The target is a DUF2442 domain-containing protein from Bacillota.

Target sequence: MSNIVSVKPNDDYTLLIELDNRHKIIYDMRPRLQAARFCGLADLNRFKEVKVEHEKTLVWDNLCQITIDEIINMIER

Starting binder sequence: NLSAYRALRLNEVQEARPPDGGPPVTVPYHMTVPLDLAEGAAVERVFRAKGRPDVRVRVTVRMVERDGDALTLRITHEQLPN

Structure prediction before any mutation:
Amino acid sequence: MSNIVSVKPNDDYTLLIELDNRHKIIYDMRPRLQAARFCGLADLNRFKEVKVEHEKTLVWDNLCQITIDEIINMIER
Amino acid sequence: NLSAYRALRLNEVQEARPPDGGPPVTVPYHMTVPLDLAEGAAVERVFRAKGRPDVRVRVTVRMVERDGDALTLRITHEQLPN
């Protein structure tokens, strides 16, 4: 069960996501910038405004968000 | 030990425009990506729906750092041309 502890946006359009199980995800957003819901994030200043909501969602605005489950649902042992 | 991790389970989400001109709807895709964390893993999937173009995606996962049991994974989701 993975909740987001923190997110750090980087200048190369990656997000460093720390999970509550100590795992970290470096998520490369650049391929996603082609999608209509994310194309505005090509503006680096806007990309860097990401926040975490409800421990599960990376939010830039009402219409531009992505959940941790969309990135990774579970790491299976 | 990296061999203790066998798979990632992912949800991929795409927007689709309904043919009747309504607002875009979210179309979820579910996939399991087997891992070889020593080399990374890449999986390609094609999603087909009646009346819609095929959607091809590539998911890439690579382990870039380990601190005991804690992993740092690099993940990319890429929509591919048809």

All structures and binding effects here are computed predictions, not measurements.

## Candidate 1: N11Q

Binder Asn11, in strand 1, makes a backbone hydrogen bond with target Asp69. What does a longer amide do?

Prediction: The candidate is expected to bind about as well as the parent sequence, here the starting design. Gln11 packs against Asp69 in place of the bond, apparently an even trade. Only edits predicted to strengthen binding are carried forward.

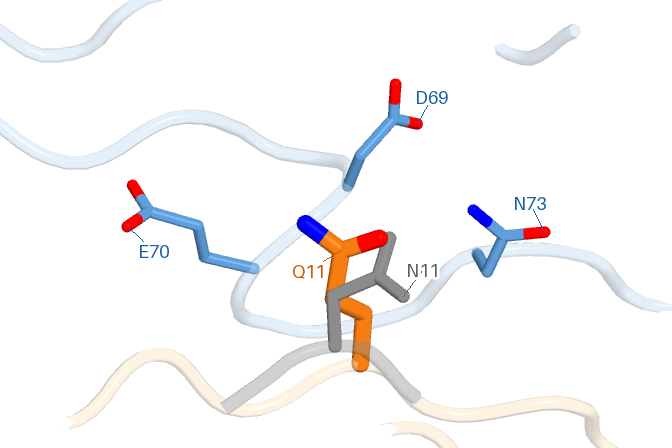
N11Q with target Asp69, Glu70 and Asn73 (old side chain gray, new one orange, target residues blue). Only one of the repeated predictions is pictured each time, with dashes for its possible hydrogen bonds; the description keeps to bonds found in a majority of the models.

## Candidate 2: T76K

Binder Thr76, in strand 5, rests against target Pro31. How does lysine fare?

Prediction: A comparable binder is expected. Lys76 touches target Asp28, but the pose shifts and strand 1 loses contacts with target Arg32, Asp69 and Glu70, perhaps cancelling any gain.

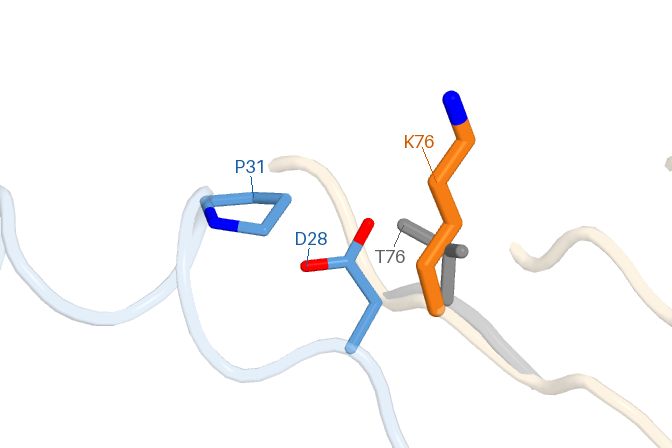
T76K with target Asp28 and Pro31.

## Candidate 3: I75M

In strand 5, binder Ile75 contacts target Ile25, Tyr27 and Ile72, and its backbone pairs with target Ile26 and Asp28. What happens with methionine?

Prediction: Expected binding is essentially unchanged. Met75 keeps the pairing and meets target Ile25, Ile71 and Ile72, suggesting that this hydrophobic patch accepts another sizeable nonpolar side chain.

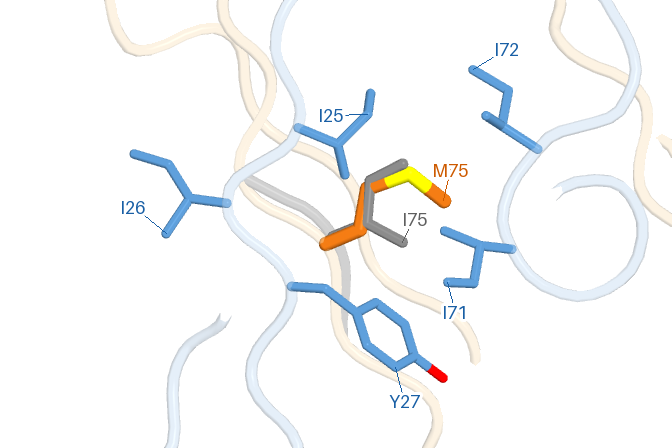
I75M with target Ile25, Ile26, Tyr27, Ile71 and Ile72.

## Candidate 4: R6Y

Binder Arg6, in strand 1, shares a backbone hydrogen bond with target Glu76. What does an aromatic ring change?

Prediction: This is expected to be neither a stronger nor a weaker binder. Tyr6 packs against target Ile72, a gain possibly offset by lost backbone bonds to target Asp69, Asn73 and Glu76.

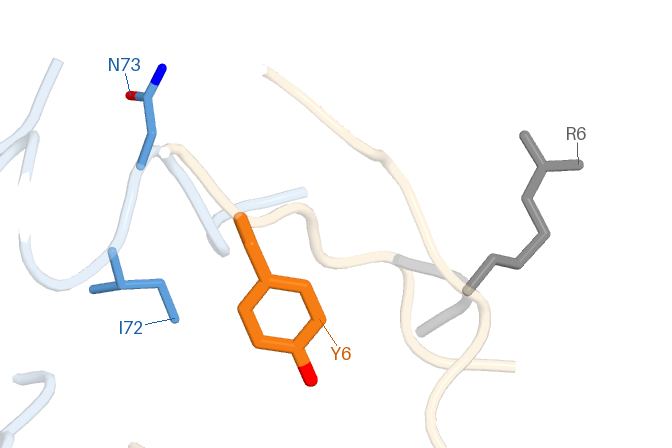
R6Y with target Ile72 and Asn73, the old binder overlaid on the new pose.

## Candidate 5: L10K

Binder Leu10, in strand 1, lies against target Ile72. What follows from placing a charge here?

Prediction: Binding is expected to stay level. Lys10 finds no lasting partner and the pose moves. New hydrogen bonds from binder Arg45 to the target backbone may compensate for those that strand 1 loses.

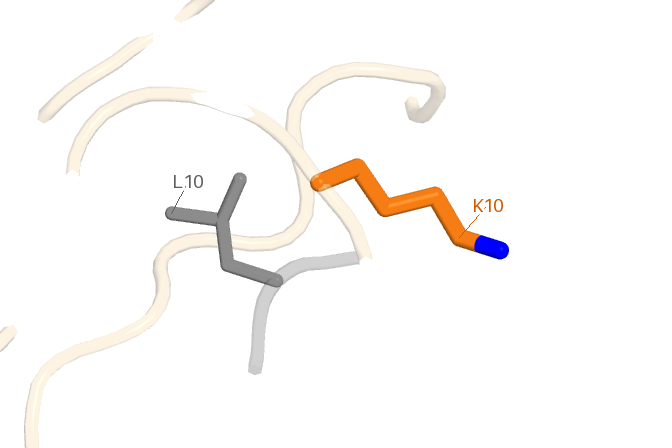
L10K, the old binder overlaid on the new pose.

## Candidate 6: L10A

What if binder Leu10, with its contact to target Ile72, shrinks to alanine?

Prediction: The candidate is expected to match the parent sequence. Ala10 only grazes target Met1, and in a shifted pose binder Pro19 reaches target Arg32 and Met74. The leucine seems dispensable when other contacts can form.

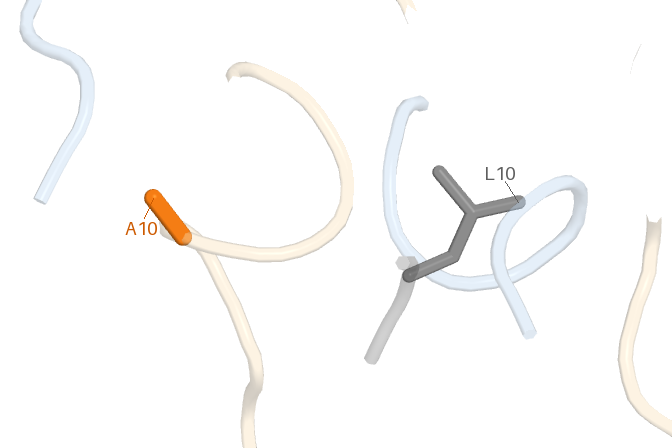
L10A, the old binder overlaid on the new pose.

## Candidate 7: R74L

Binder Arg74, in strand 5, touches target Ile26 and forms a salt bridge with target Asp28, close to the like charge of target Arg30. How does leucine compare?

Prediction: It is expected to make a weaker binder. Leu74 retains only Ile26, the pose shifts, and strand 1 loses bonds to target Arg32, Asp69 and Asn73. The missing charge pair may contribute, but its effect cannot be separated from the rearrangement.

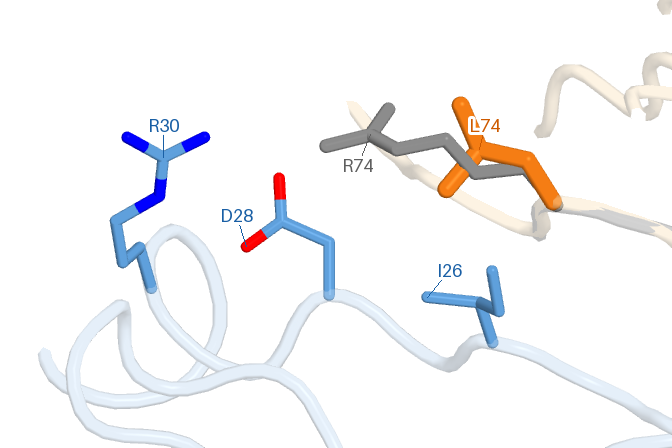
R74L with target Ile26, Asp28 and Arg30.

## Candidate 8: A70V

Binder Ala70, in strand 5, sits against target Arg22. Does added bulk matter?

Prediction: An equally strong binder is expected. Val70 touches the same residue, so the extra carbons apparently add little. A salt bridge also appears between binder Arg9 and target Glu76, without evident benefit.

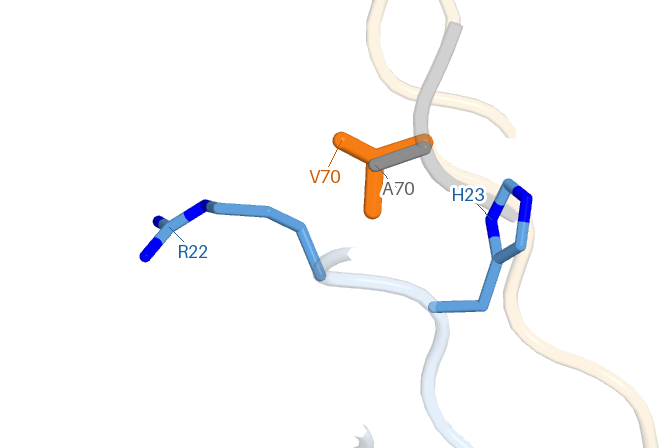
A70V with target Arg22 and His23.

## Candidate 9: R48T

Binder Arg48, in strand 3, has no consistent contact with the target. What does threonine do there?

Prediction: The candidate is expected to be a stronger binder and becomes the parent sequence. Thr48 has no stable target partner either, but binder Arg6 gains a backbone bond with target Ile75, and binder Glu12 packs against and hydrogen-bonds to target Tyr27. Some contacts disappear, including the salt bridge from binder Arg74 to target Asp28, which therefore seems inessential. Threonine favors β-strands and may act indirectly through the binder's sheet.

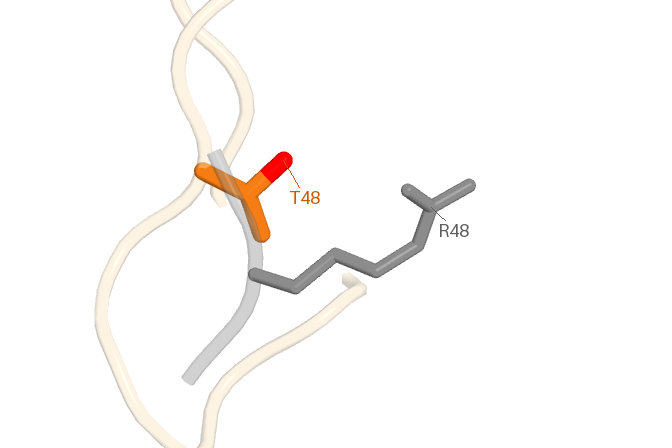
R48T, the old binder overlaid on the new pose.

## Candidate 10: T76S

With R48T in place, binder Thr76 only brushes target Asp28. What comes of removing its methyl group?

Prediction: No real change in binding is expected. Ser76 makes the same faint contact, so the methyl probably contributes little.

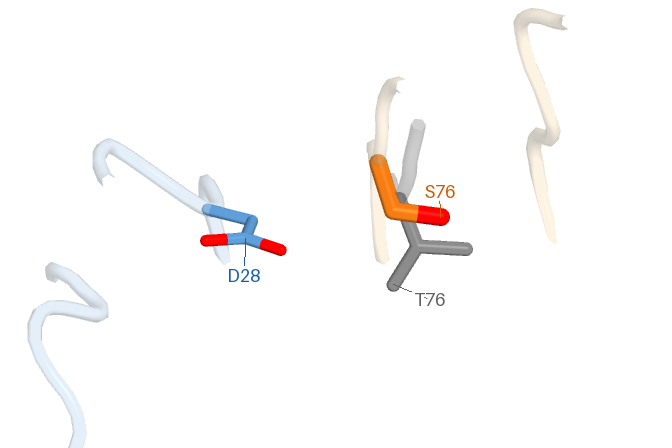
T76S with target Asp28.

## Candidate 11: A4Y

Binder Ala4, in a loop, lightly touches target Glu76 and Arg77. How does a much larger residue fare?

Prediction: The result is expected to be a similar binder. Tyr4 engages those residues no more closely, and its ring apparently finds nowhere to settle.

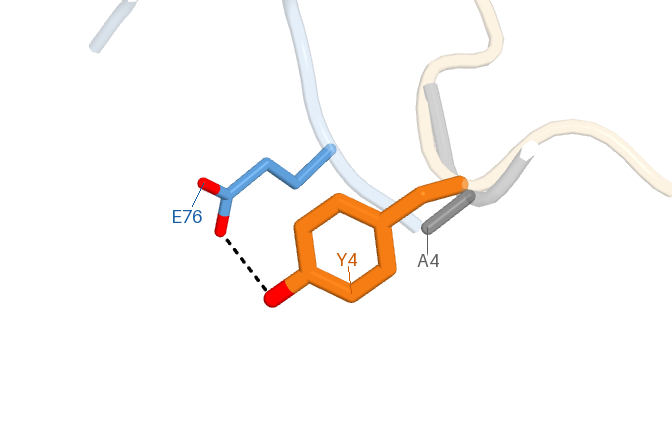
A4Y with target Glu76.

## Candidate 12: E12S

In strand 1, binder Glu12 hydrogen-bonds to target Tyr27, touches target Ile71 and forms a salt bridge with target Arg32. What happens with serine?

Prediction: Expected binding remains about the same. Ser12 hydrogen-bonds to Arg32 and the backbone of target Glu70, while binder Gln14 bonds to the backbone of target Pro31. These polar contacts plausibly replace the old ones.

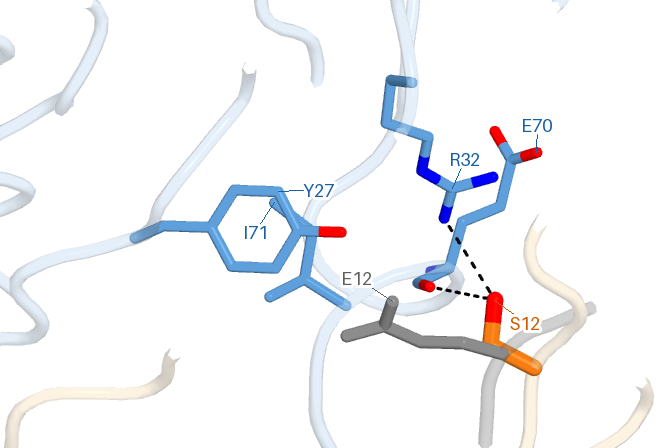
E12S with target Tyr27, Arg32, Glu70 and Ile71.

## Candidate 13: L73M

Binder Leu73, in strand 5, packs against target Ile25 and pairs with the backbone of target Lys24 and Ile26. What is the effect of methionine?

Prediction: A weaker binder is expected. The pairing survives, but the pose shifts and Met73 leaves Ile25 for target Ile75. Losing the hydrophobic contact with Ile25 is a likely cause.

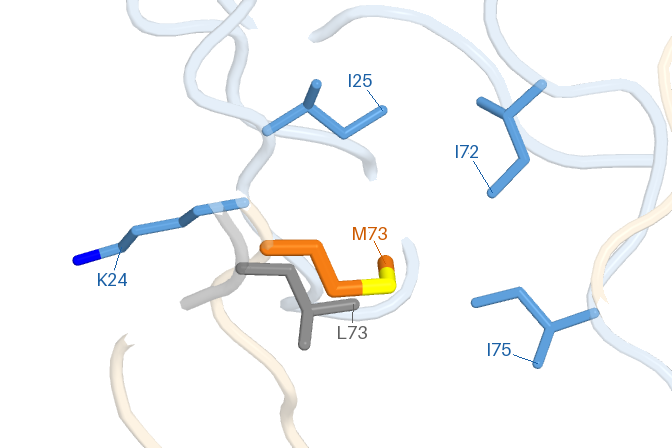
L73M with target Lys24, Ile25, Ile72 and Ile75.

## Candidate 14: L10F

Binder Leu10 now just skims target Ile71 and Ile72. What does phenylalanine bring?

Prediction: This candidate is expected to be a weaker binder. Phe10 packs against target Ile25 and Ile72, but binder Ile75 and His77 both lose their packing with target Tyr27. The rigid ring may crowd strand 5 in a way that alanine or flexible lysine would not.

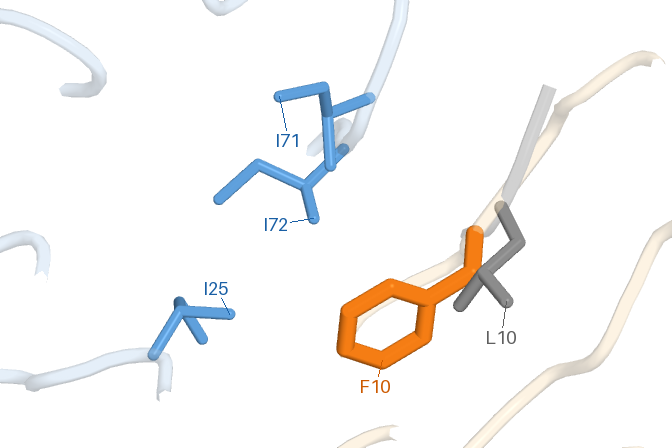
L10F with target Ile25, Ile71 and Ile72.

## Candidate 15: Y29F

Binder Tyr29, in strand 2, makes no sustained target contact. Does removing its hydroxyl matter?

Prediction: A stronger binder is expected, and Y29F joins R48T in the parent sequence. Phe29 also lacks a regular target partner, and the contacts do not explain the gain.

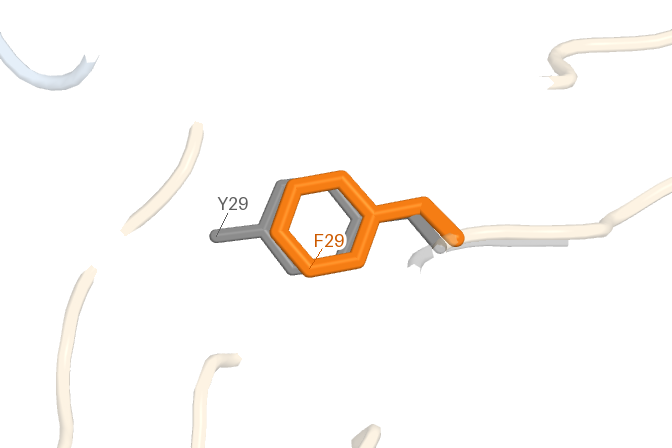
Close-up of Y29F.

## Candidate 16: L73F

Binder Leu73 still rests on target Ile25, between backbone bonds to target Lys24 and Ile26. How does a ring compare?

Prediction: The candidate is expected to be on a par with the parent sequence, although binder Gln14 loses target Tyr27 and Arg32. Phe73 keeps the pairing and, unlike methionine, stays on Ile25, which may be why it is tolerated.

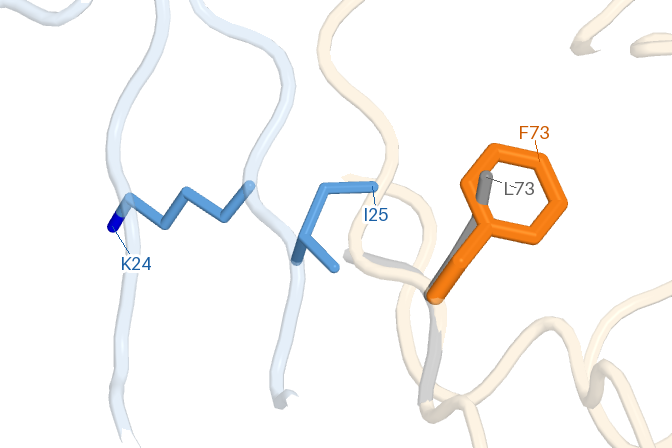
L73F with target Lys24 and Ile25.

## Candidate 17: I75T

The side chain of binder Ile75 now spans target Ile25 and Tyr27. What about threonine, also β-branched but smaller and polar?

Prediction: The edit is expected to give a weaker binder. Thr75 keeps Tyr27 and hydrogen-bonds to the backbone of target Asp28, but no longer reaches Ile25. That polar bond probably cannot replace the nonpolar packing.

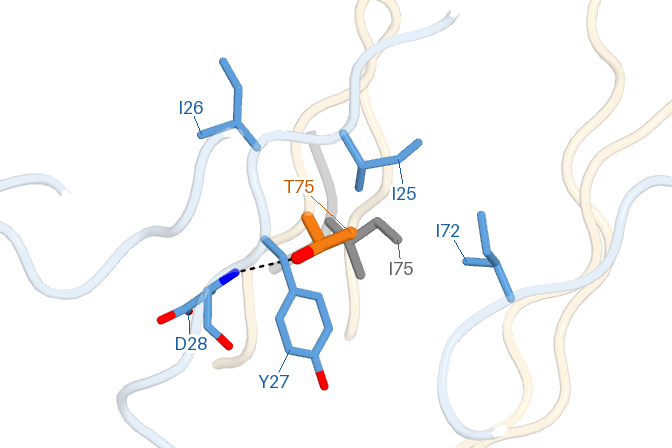
I75T with target Ile25, Ile26, Tyr27, Asp28 and Ile72.

## Candidate 18: I75H

What if histidine takes the place of binder Ile75 against target Ile25 and Tyr27?

Prediction: This is expected to be a far weaker binder. His75 keeps the backbone pairing and Tyr27 but loses Ile25, and binder Glu12 and Gln14 each lose a contact with Tyr27. A polar ring likely suits this hydrophobic patch poorly and disturbs its neighbors too.

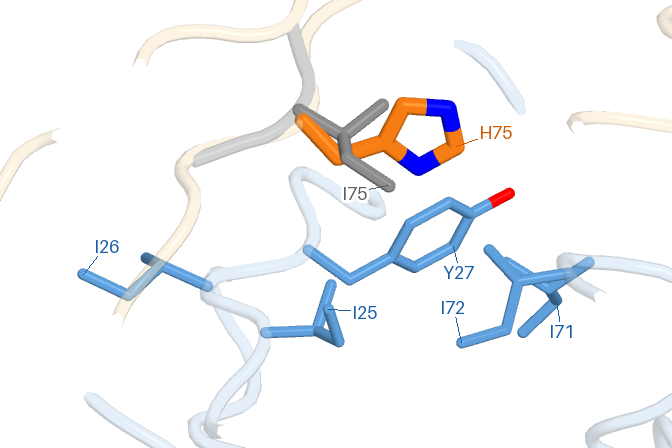
I75H with target Ile25, Ile26, Tyr27, Ile71 and Ile72.

## What the predictions favor

The best design carries Y29F/R48T and is expected to be a far stronger binder than the starting sequence, with a confidently modelled interface.

Final sequence: NLSAYRALRLNEVQEARPPDGGPPVTVPFHMTVPLDLAEGAAVERVFTAKGRPDVRVRVTVRMVERDGDALTLRITHEQLPN

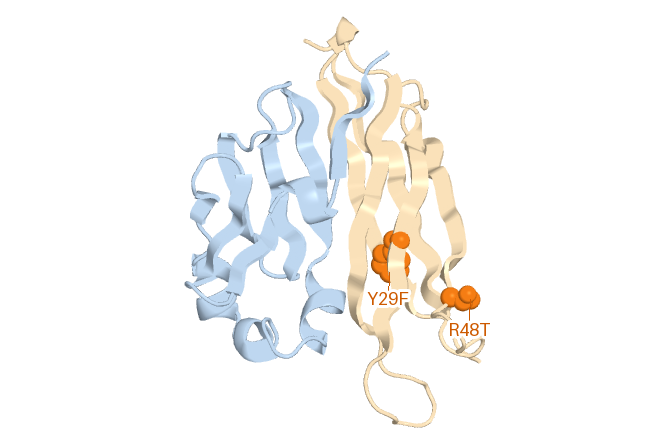
The final complex, with the target pale blue, the binder pale orange and the Y29F/R48T side chains as orange spheres.

The predictions favor a binder that holds the target through backbone hydrogen bonds from two strands. Binder residues 71, 73 and 75 pair with target Lys24, Ile26 and Asp28, while binder residues 6, 7, 9 and 11 pair with target Ile75, Asn73 and Ile71. Away from the interface, binder Phe29 and Thr48 supply both predicted gains, presumably indirectly.

The clearest side-chain preference is for nonpolar cover over target Ile25: leucine or phenylalanine at binder position 73, and isoleucine or methionine at 75. Arginine is favored over leucine at binder position 74, and either glutamate or serine at 12 can engage target Arg32. Binder positions 4, 6, 11, 70 and 76 tolerate the edits tried without benefiting.

The binder edits to avoid, on these predictions, are polar residues at 75, methionine at 73, leucine at 74 and phenylalanine at 10, which adds packing of its own while strand 5 loses its packing on target Tyr27.